The binder covers a compact patch of a class I SAM-dependent methyltransferase from Chloroflexota: the end of a helix, the turn that follows it, a short stretch of strand and a neighbouring loop. It is a mixed surface, with small and hydrophobic side chains set among charged ones. The binder is a nanobody of 121 residues, numbered sequentially along the chain rather than by an antibody scheme. Every structure here is modelled, and every outcome is a prediction drawn from such a model, not a measurement.

Target sequence: MLLPIRRTARRLLNALRLRRHRKTLYATMGNQPAEYRDYLETQLKRTLGKLDAPLQGRTQLMVDAVARFADLPHSRVLCVGCRNTAELDYFLARGAQSVTGIDLYSGDPRIQVMDMHQMTFPADQFDVLYTVHALEHAHDPAKVAGEIARVVRPQGIVAIEVPVRYPTGGADLVDFENLDKLHALFAPYLDQVLWGEELPAGAPANHSGTPVIRTIFCLR

Starting nanobody: DVQLQESGGGSVQAGGSLTLSCTASGLIFEYSLMGWYRQAPGKERELIATILNKNTKVYKDSVQGRFIITRDNTGDNTKSTVTLQMNRLKPEDTAVYYCNTQDIFNNERTWGQGTRVTVSS

Predicted structure:
């Protein structure tokens, strides 16, 4: 029987996790310029602070939306910035052929420690890419968009949700503002927008406290 | 080698209930997604309900609220029984229902032989 973790014990546990996983991250990625190391450290700390987050309703809604446009039983799914296994488990329960996650931390073999700016997958490895509340953390969003387009097969599906119209800072580096600007980031690669919506702050399906935009599109 | 034993099918009038059961052995239950798919004549096999653990259950939209999937793992961690309670059955629920397991790490699937469910008006 696990005892409940008090708030002070949780902070100490997270500090120990950060030290251990910093070593793993840098062993995987090699040396980086100091500015980029500071960026990675900030993002790793944010991820470690959210490891125990339960499956959220927005995850179910976004995966269910993907299921309307993707043939999940024949889909190899990549979840970018997944934090923990919650969305991977839900994709599998929704019938996905396989699911892989990437983040700066991994507590499960299905999640690989990987920088979304420099993915180590071959081109065209995935049929569906899912990234929710991750792309706003990008140091270079255009580079991430290029990696997404590279690892997803032609006519593959990309699903994105990000917060919009909020003060940037800390781990939250990019405000895409609206769907048009988000789609513009992918203009070199995007074939067709299949679905998109904006939800105001406070909407039942929006748990972020800011407006969010959601989109599903296919690649050339 | 995962082995599946299915039971519980049959015929019922619309509005009735049936319970399907599937016992899997030869698996590590923590690493296995289990569930039910169905196939009506001339149609593709479709997901009906899946369960990994208490926090991860999925239902097809048309059965949400009518079907209940539960999972009971027996004491030695090598057997798992999944039950599908089907309530308020409709003629469109008529199909062969297949139990399925999927290893969540290597994605290998095992299928049952199928259990016929017939719902008459």
């Amino acid at each position: 029987m696990l005892l409940p973790i008090r708030r002070t014990a949780r902070r100490l546990l997270n500090a120990l996790r950060l030290r251990r996983h910093r070593k793993t991250l840098y062993a995987t990625m090699g040396n980086q310029p100091a500015e980029y190391r500071d960026y990675l450290e900030t993002q790793l700390k944010r991820t470690l602070g959210k490891l125990d987050a339960p499956l959220q309703g927005r995850t179910q809604l976004m995966v269910d939306a993907v299921a309307r446009f993707a043939d999940l039983p024949h889909s190899r799914v990549l979840c970018v910035g997944c934090r923990n296994t919650a969305e991977l488990d839900y994709f599998l329960a929704r019938g996905a052929q396989s699911v892989t996650g990437i983040d700066l931390y991994s507590g499960d073999p299905r999640i690989q420690v990987m920088d979304m700016h420099q993915m180590t997958f071959p081109a065209d490895q995935f049929d569906v890419l899912y990234t929710v509340h991750a792309l706003e953390h990008a140091h270079d969003p255009a580079k991430v968009a290029g990696e997404i387009a590279r690892v997803v097969r032609p006519q593959g599906i990309v699903a994105i949700e990000v917060p919009v119209r909020y003060p940037t800072g800390g781990a939250d580096l990019v405000d895409f503002e609206n769907l048009d600007k988000l789609h513009a980031l992918f203009a070199p690669y995007l074939d067709q927008v299949l679905w998109g919506e904006e939800l105001p702050a406070g909407a039942p399906a929006n748990h972020s406290g800011t407006p969010v935009i959601r989109t599903i599109f296919c690649l050339r | 080698d995962v082995q599946l034993q299915e039971s519980g099918g049959g015929s019922v009038q619309a509005g009735g209930s049936l319970t399907l059961s599937c016992t899997a052995s030869g698996l590590i239950f923590e690493y296995s997604l289990m569930g039910w798919y169905r196939q009506a004549p001339g149609k593709e096999r479709e997901l009906i309900a899946t369960i990994l653990n208490k926090n991860t259950k999925v239902y097809k939209d048309s059965v949400q609220g009518r079907f209940i999937i539960t999972r009971d793992n027996t004491g030695d961690n090598t057997k798992s029984t999944v039950t599908l309670q089907m309530n308020r059955l409709k003629p469109e629920d008529t199909a062969v229902y297949y139990c399925n397991t999927q290893d969540i790490f290597n994605n290998e699937r095992t299928w049952g032989q199928g259990t016929r469910v017939t719902v008459s008006s």

In the starting model, the binder's Leu33 in CDR1 rests on target Leu92 and Ala93, and its framework Leu47 lies against Arg94. CDR2 follows the helix: Leu52 and Thr56 meet target Asp89, Val58 covers Tyr90, Ala93 and Arg94, and Thr50 sits on Ala93 and hydrogen-bonds to its backbone. From CDR3, Gln102 hydrogen-bonds to the backbone of target Gln97, Asn107 lies on Ser98, Ile104 bridges Leu92 and Arg110, and Phe105 leans on Pro109 and Arg110. This is the first baseline. Each substitution is made in the binder and compared with the baseline, the best design up to that point.

If the binder takes Tyr31Arg, its complex with the target is predicted to form more readily. This CDR1 position trades an aromatic ring for a long, positively charged side chain, but neither holds a steady contact with the target, so the contacts do not explain the gain. Arg31 is carried forward in the new baseline.

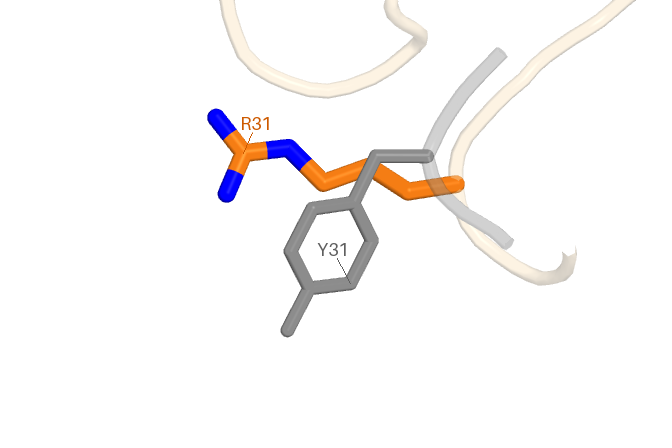
Tyr31Arg, with the old side chain in gray and the new one in orange; target residues are blue in the close-ups, but none is near enough to appear here. Each close-up shows one of several predicted models, with close polar atoms joined by dashes; the text counts only contacts that most of the models share.

The Ile104Thr mutant looks like a step backward in the predictions. Isoleucine at this CDR3 position reaches both target Leu92 and Arg110, whereas threonine keeps only Leu92. Threonine has the same branching at the beta carbon but is shorter and carries a hydroxyl, so it probably offers too little nonpolar surface to span the two. Ile104 stays.

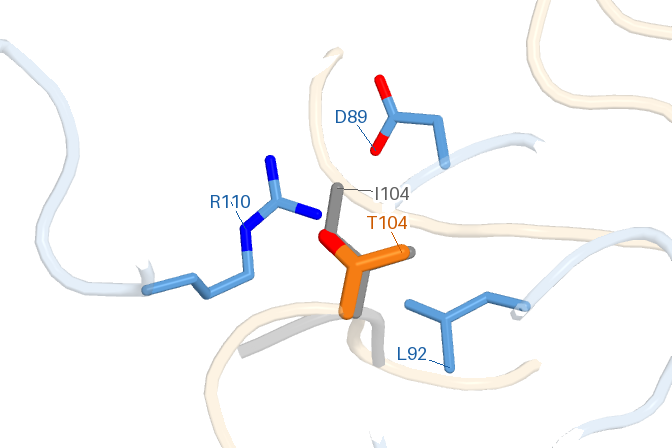
Ile104Thr, shown with target Asp89, Leu92 and Arg110.

With Thr50Tyr, the binder's predicted affinity falls steeply. The threonine in CDR2 fits directly against target Ala93 and hydrogen-bonds to its backbone; with tyrosine, the model cannot place the binder reliably. An alanine lets a partner come very close to the helix, and I suspect there is simply no room for a ring in that approach. The substitution is dropped.

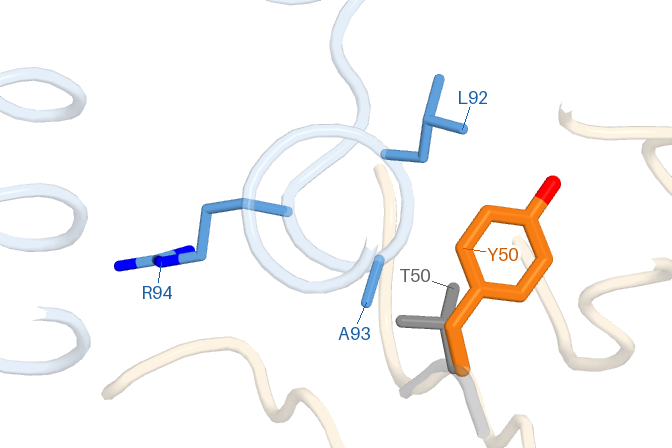
Thr50Tyr laid onto the baseline's pose, with target Leu92, Ala93 and Arg94.

Ile104Val, back in CDR3, weakens predicted binding. Valine still touches both target Leu92 and Arg110, so no partner is lost. It is one carbon short of isoleucine, though, and presumably fills the space between them less completely. Since valine is entirely nonpolar, the hydroxyl is unlikely to have been threonine's only problem. The baseline keeps its isoleucine.

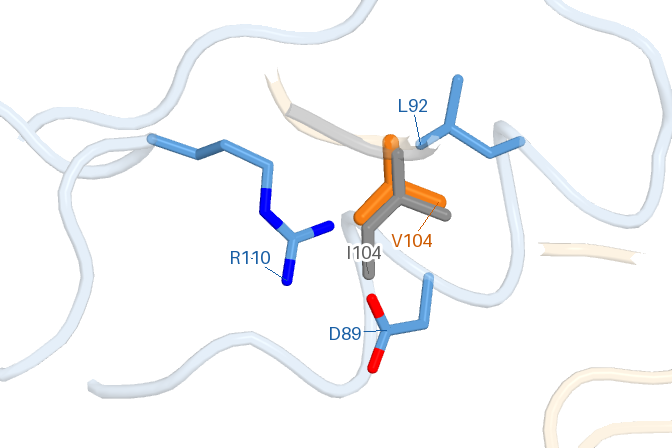
Ile104Val beside target Asp89, Leu92 and Arg110.

The expected effect of Thr56Ser is that binding gets much weaker. In CDR2, Thr56 lies against target Asp89, and serine keeps the hydroxyl while giving up only a methyl group, yet the modelled complex no longer has a dependable arrangement. The methyl may supply packing, or the branching may steady the loop, although one contact hardly accounts for so large a loss. Thr56 is retained.

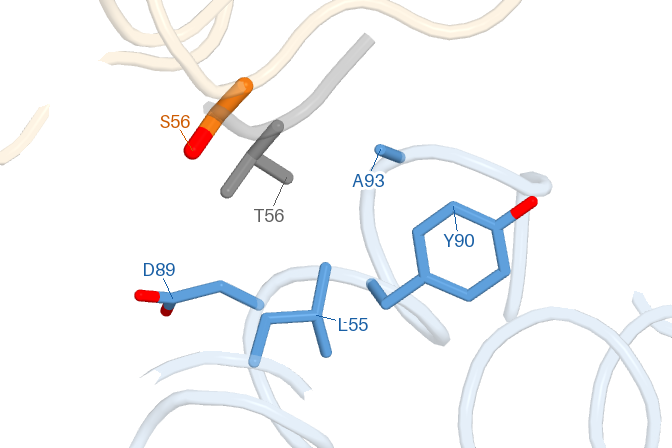
Thr56Ser among target Leu55, Asp89, Tyr90 and Ala93.

If the binder undergoes Phe105Asp, the complex is computed to form more readily. Locally that is surprising: the CDR3 ring's contacts with target Pro109 and Arg110 disappear, and the aspartate ends up near target Asp108, a like charge. But the binder's Arg31 now forms a salt bridge with Asp108, while also coming close to the positive Arg110. My reading is that removing the ring lets Arg31 reach this loop, and that the new ion pair outweighs the lost packing and the repulsions. The baseline now carries Tyr31Arg + Phe105Asp.

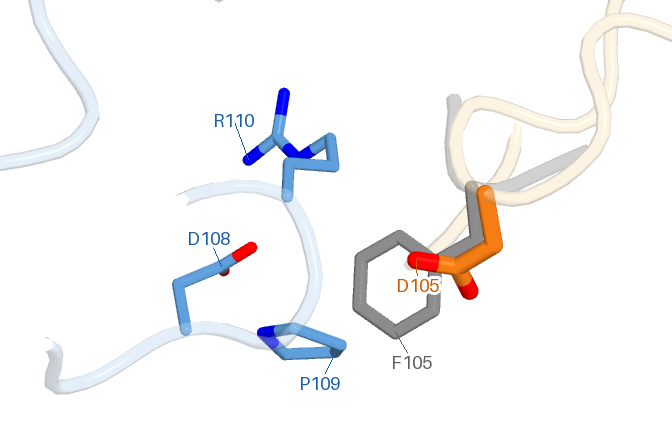
Phe105Asp next to target Asp108, Pro109 and Arg110.

On this baseline, the Ile104Thr mutant looks, honestly, like a long step backward in predicted binding. Threonine again keeps target Leu92 and gives up the packing against Arg110, this time making a hydrogen bond to that residue through its own backbone. The binder's Thr56 also loses touch with target Asp89, which suggests that the disturbance spreads across the interface. With Phe105 gone, Ile104 may matter more, as the remaining side chain that packs against Arg110. It stays in place.

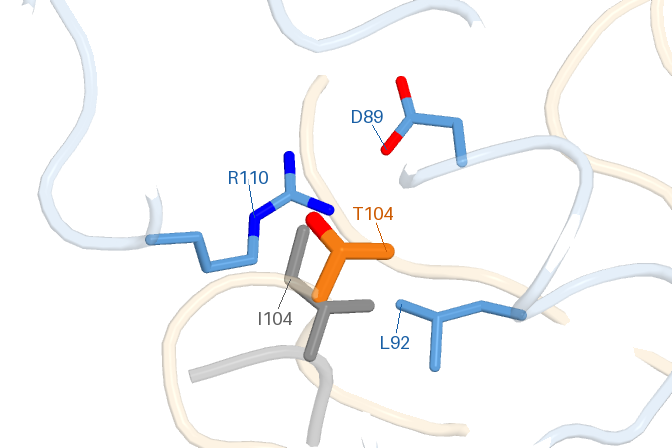
Ile104Thr in the design carrying Asp105, with target Asp89, Leu92 and Arg110.

When the binder is modified by Ile104Leu, its computed affinity drops sharply. Leucine has the same atoms as isoleucine and is about as hydrophobic, but it branches one carbon farther out. Where isoleucine sits firmly on target Leu92 and Arg110, leucine only grazes those two and Asp89. The site appears to select for shape as well as hydrophobic bulk, and leucine is not kept.

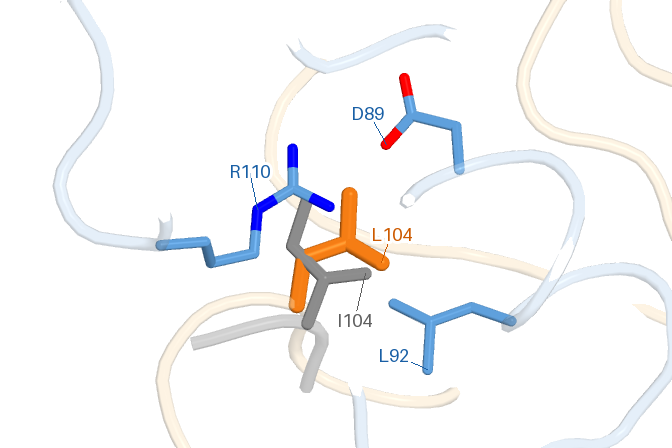
Ile104Leu against target Asp89, Leu92 and Arg110.

Asn107Leu, farther along CDR3, leaves predicted binding about where it is. Asparagine lies on target Ser98, and leucine keeps that contact and also reaches Leu92. The amide therefore seems dispensable, but the added hydrophobic contact brings no clear benefit. The baseline keeps Asn107.

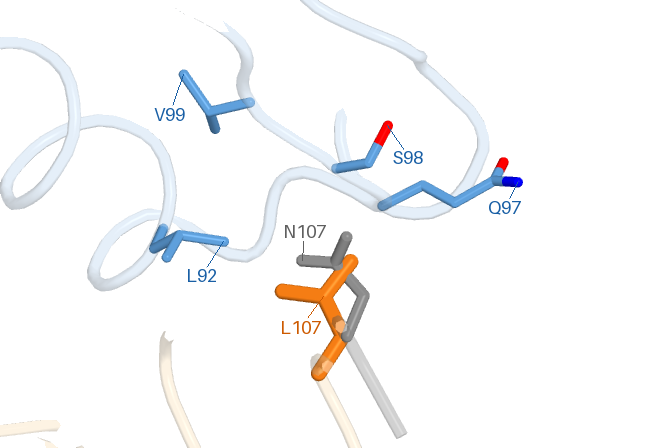
Asn107Leu with target Leu92, Gln97, Ser98 and Val99.

The likely effect of Asn106Thr, by the model, is that binding gets neither stronger nor weaker. Although this residue sits between two interface positions in CDR3, neither asparagine nor threonine engages the target consistently. An exchange of small polar side chains away from the contact surface can reasonably pass unnoticed, and the baseline is unchanged.

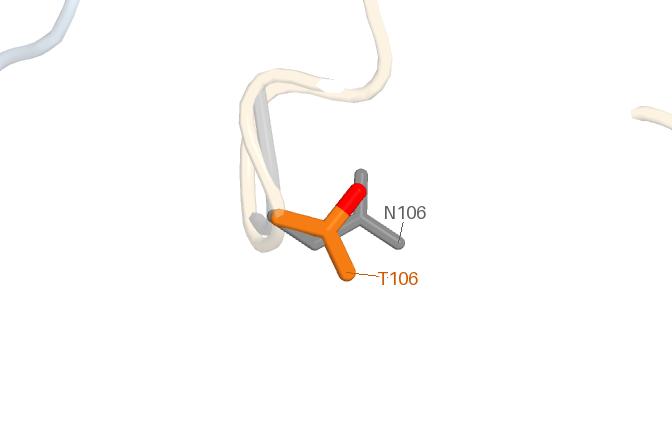
Asn106Thr, with no target residue close enough to be drawn.

If the binder takes Glu30Gly, the complex is expected to form about as readily as before. This removes a negative charge from CDR1 and frees the backbone right beside Arg31, but position 30 has no lasting contact with the target in either form. The interface seems to ask little of this side chain. Glu30 remains.

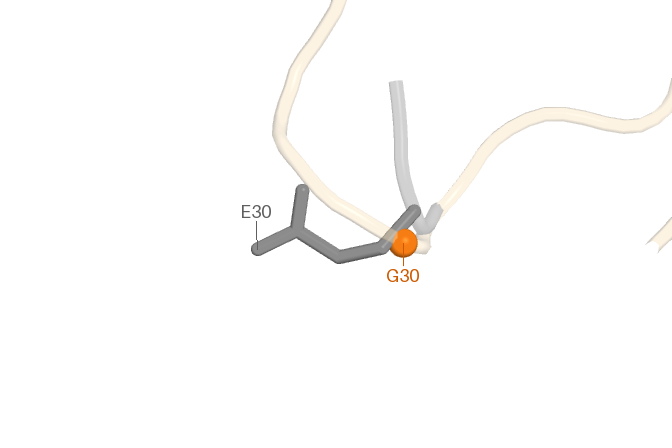
Glu30Gly, where no target residue lies within drawing range.

The Arg31Pro mutant looks like a major step backward in the predictions. The arginine that paired with target Asp108, close to Arg110, is gone, and the model finds no convincing placement for the binder. That fits a real role for the salt bridge. Proline also constrains the backbone and removes its amide hydrogen, however, so a distorted CDR1 could share the blame. Arg31 is kept.

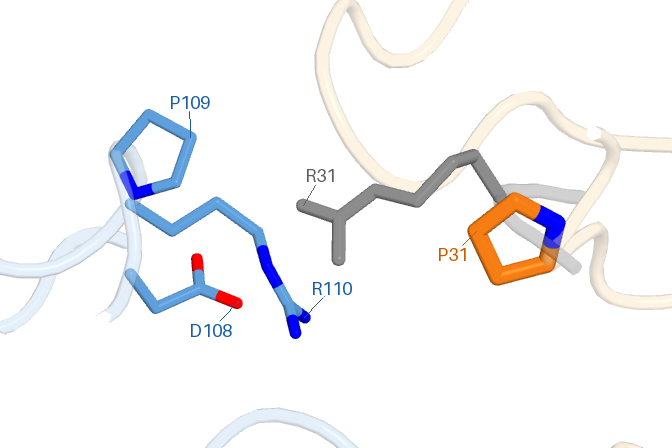
Arg31Pro facing target Asp108, Pro109 and Arg110.

Modified by Ile104Trp, the binder loses a great deal of its predicted affinity. Isoleucine's fit against target Leu92 and Arg110 gives way to a complex with no well-defined geometry. The broad, rigid indole is probably too large for a space where even leucine sits poorly. Smaller, reshaped and larger side chains have all fared worse here, and Ile104 stands.

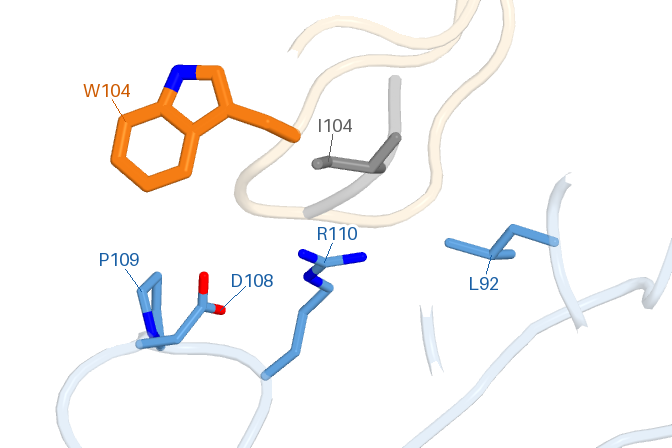
Ile104Trp with target Leu92, Asp108, Pro109 and Arg110.

Asn107Asp in CDR3 weakens modelled binding. Aspartate is almost the same shape as asparagine and still lies on target Ser98, so the contacts give no explanation. Because neutral leucine is tolerated, charge is the natural suspect: a carboxylate is costly to shield from water without a positive partner, and the binder already has Asp105 nearby. Asn107 stays.

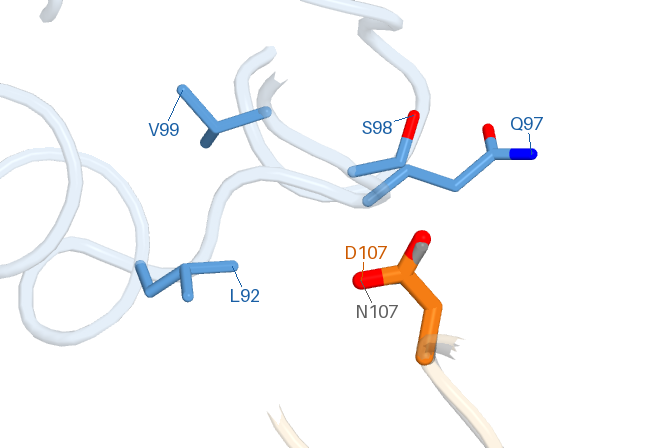
Asn107Asp near target Leu92, Gln97, Ser98 and Val99.

The predicted effect of Arg109Gly is that binding gets far weaker. The binder's Arg109, late in CDR3, only brushes target Gly95 and Ala96, yet with glycine the model cannot settle on a bound arrangement. Such light contact does not explain the loss. The arginine may support the conformation of CDR3, or glycine may make the loop too flexible. The substitution is discarded.

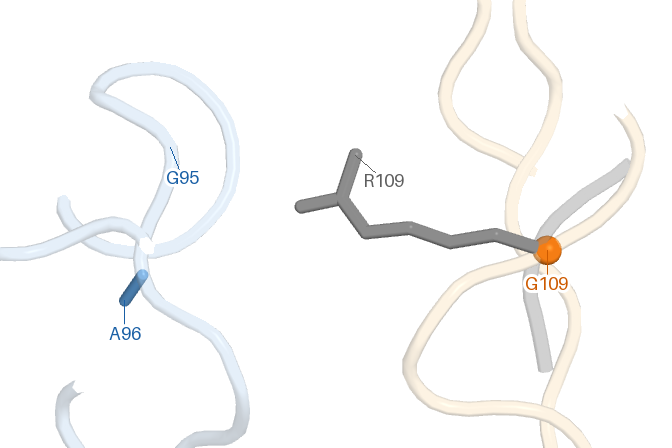
Arg109Gly superimposed on the baseline's pose, with target Gly95 and Ala96.

The best design overall is thus Tyr31Arg + Phe105Asp. It is predicted to bind far better than the starting nanobody, and its interface is modelled with confidence.

Final sequence: DVQLQESGGGSVQAGGSLTLSCTASGLIFERSLMGWYRQAPGKERELIATILNKNTKVYKDSVQGRFIITRDNTGDNTKSTVTLQMNRLKPEDTAVYYCNTQDIDNNERTWGQGTRVTVSS

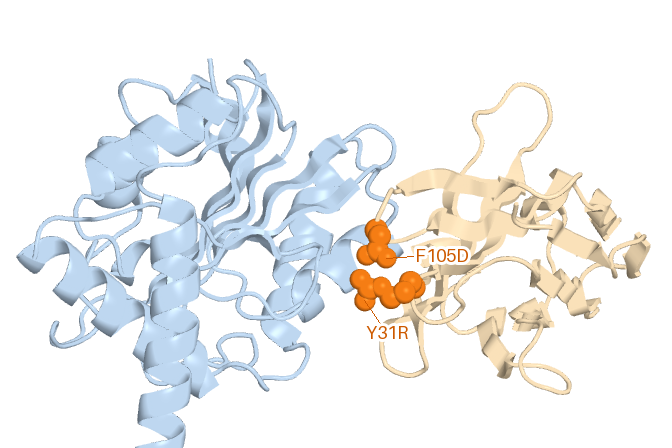
The whole final complex, with the target in pale blue, the binder in pale orange and the side chains that differ from the start, Arg31 and Asp105, as orange spheres.

What the predictions favor on this target is a close fit around the helix end, with an ion pair at the adjacent loop. The binder needs isoleucine at 104, bridging target Leu92 and Arg110; threonine, valine, leucine and tryptophan all do worse. It does well with threonine at 50 against target Ala93 and at 56 against Asp89, and should avoid a bulky ring at the first and serine at the second. Its Leu33, Leu47, Leu52 and Val58 complete the packing on the helix, and Gln102 holds the backbone of target Gln97, though none of these was varied.

At the loop, the models favor arginine at binder position 31, paired with target Asp108, together with aspartate in place of phenylalanine at 105, where the benefit may come more from making room than from charge. Binder position 107 accepts a neutral side chain, polar or hydrophobic, better than an acidic one, and positions 30 and 106 tolerate the substitutions tried. Proline at 31 and glycine at 109 are best avoided, the latter despite how little of the target that position touches.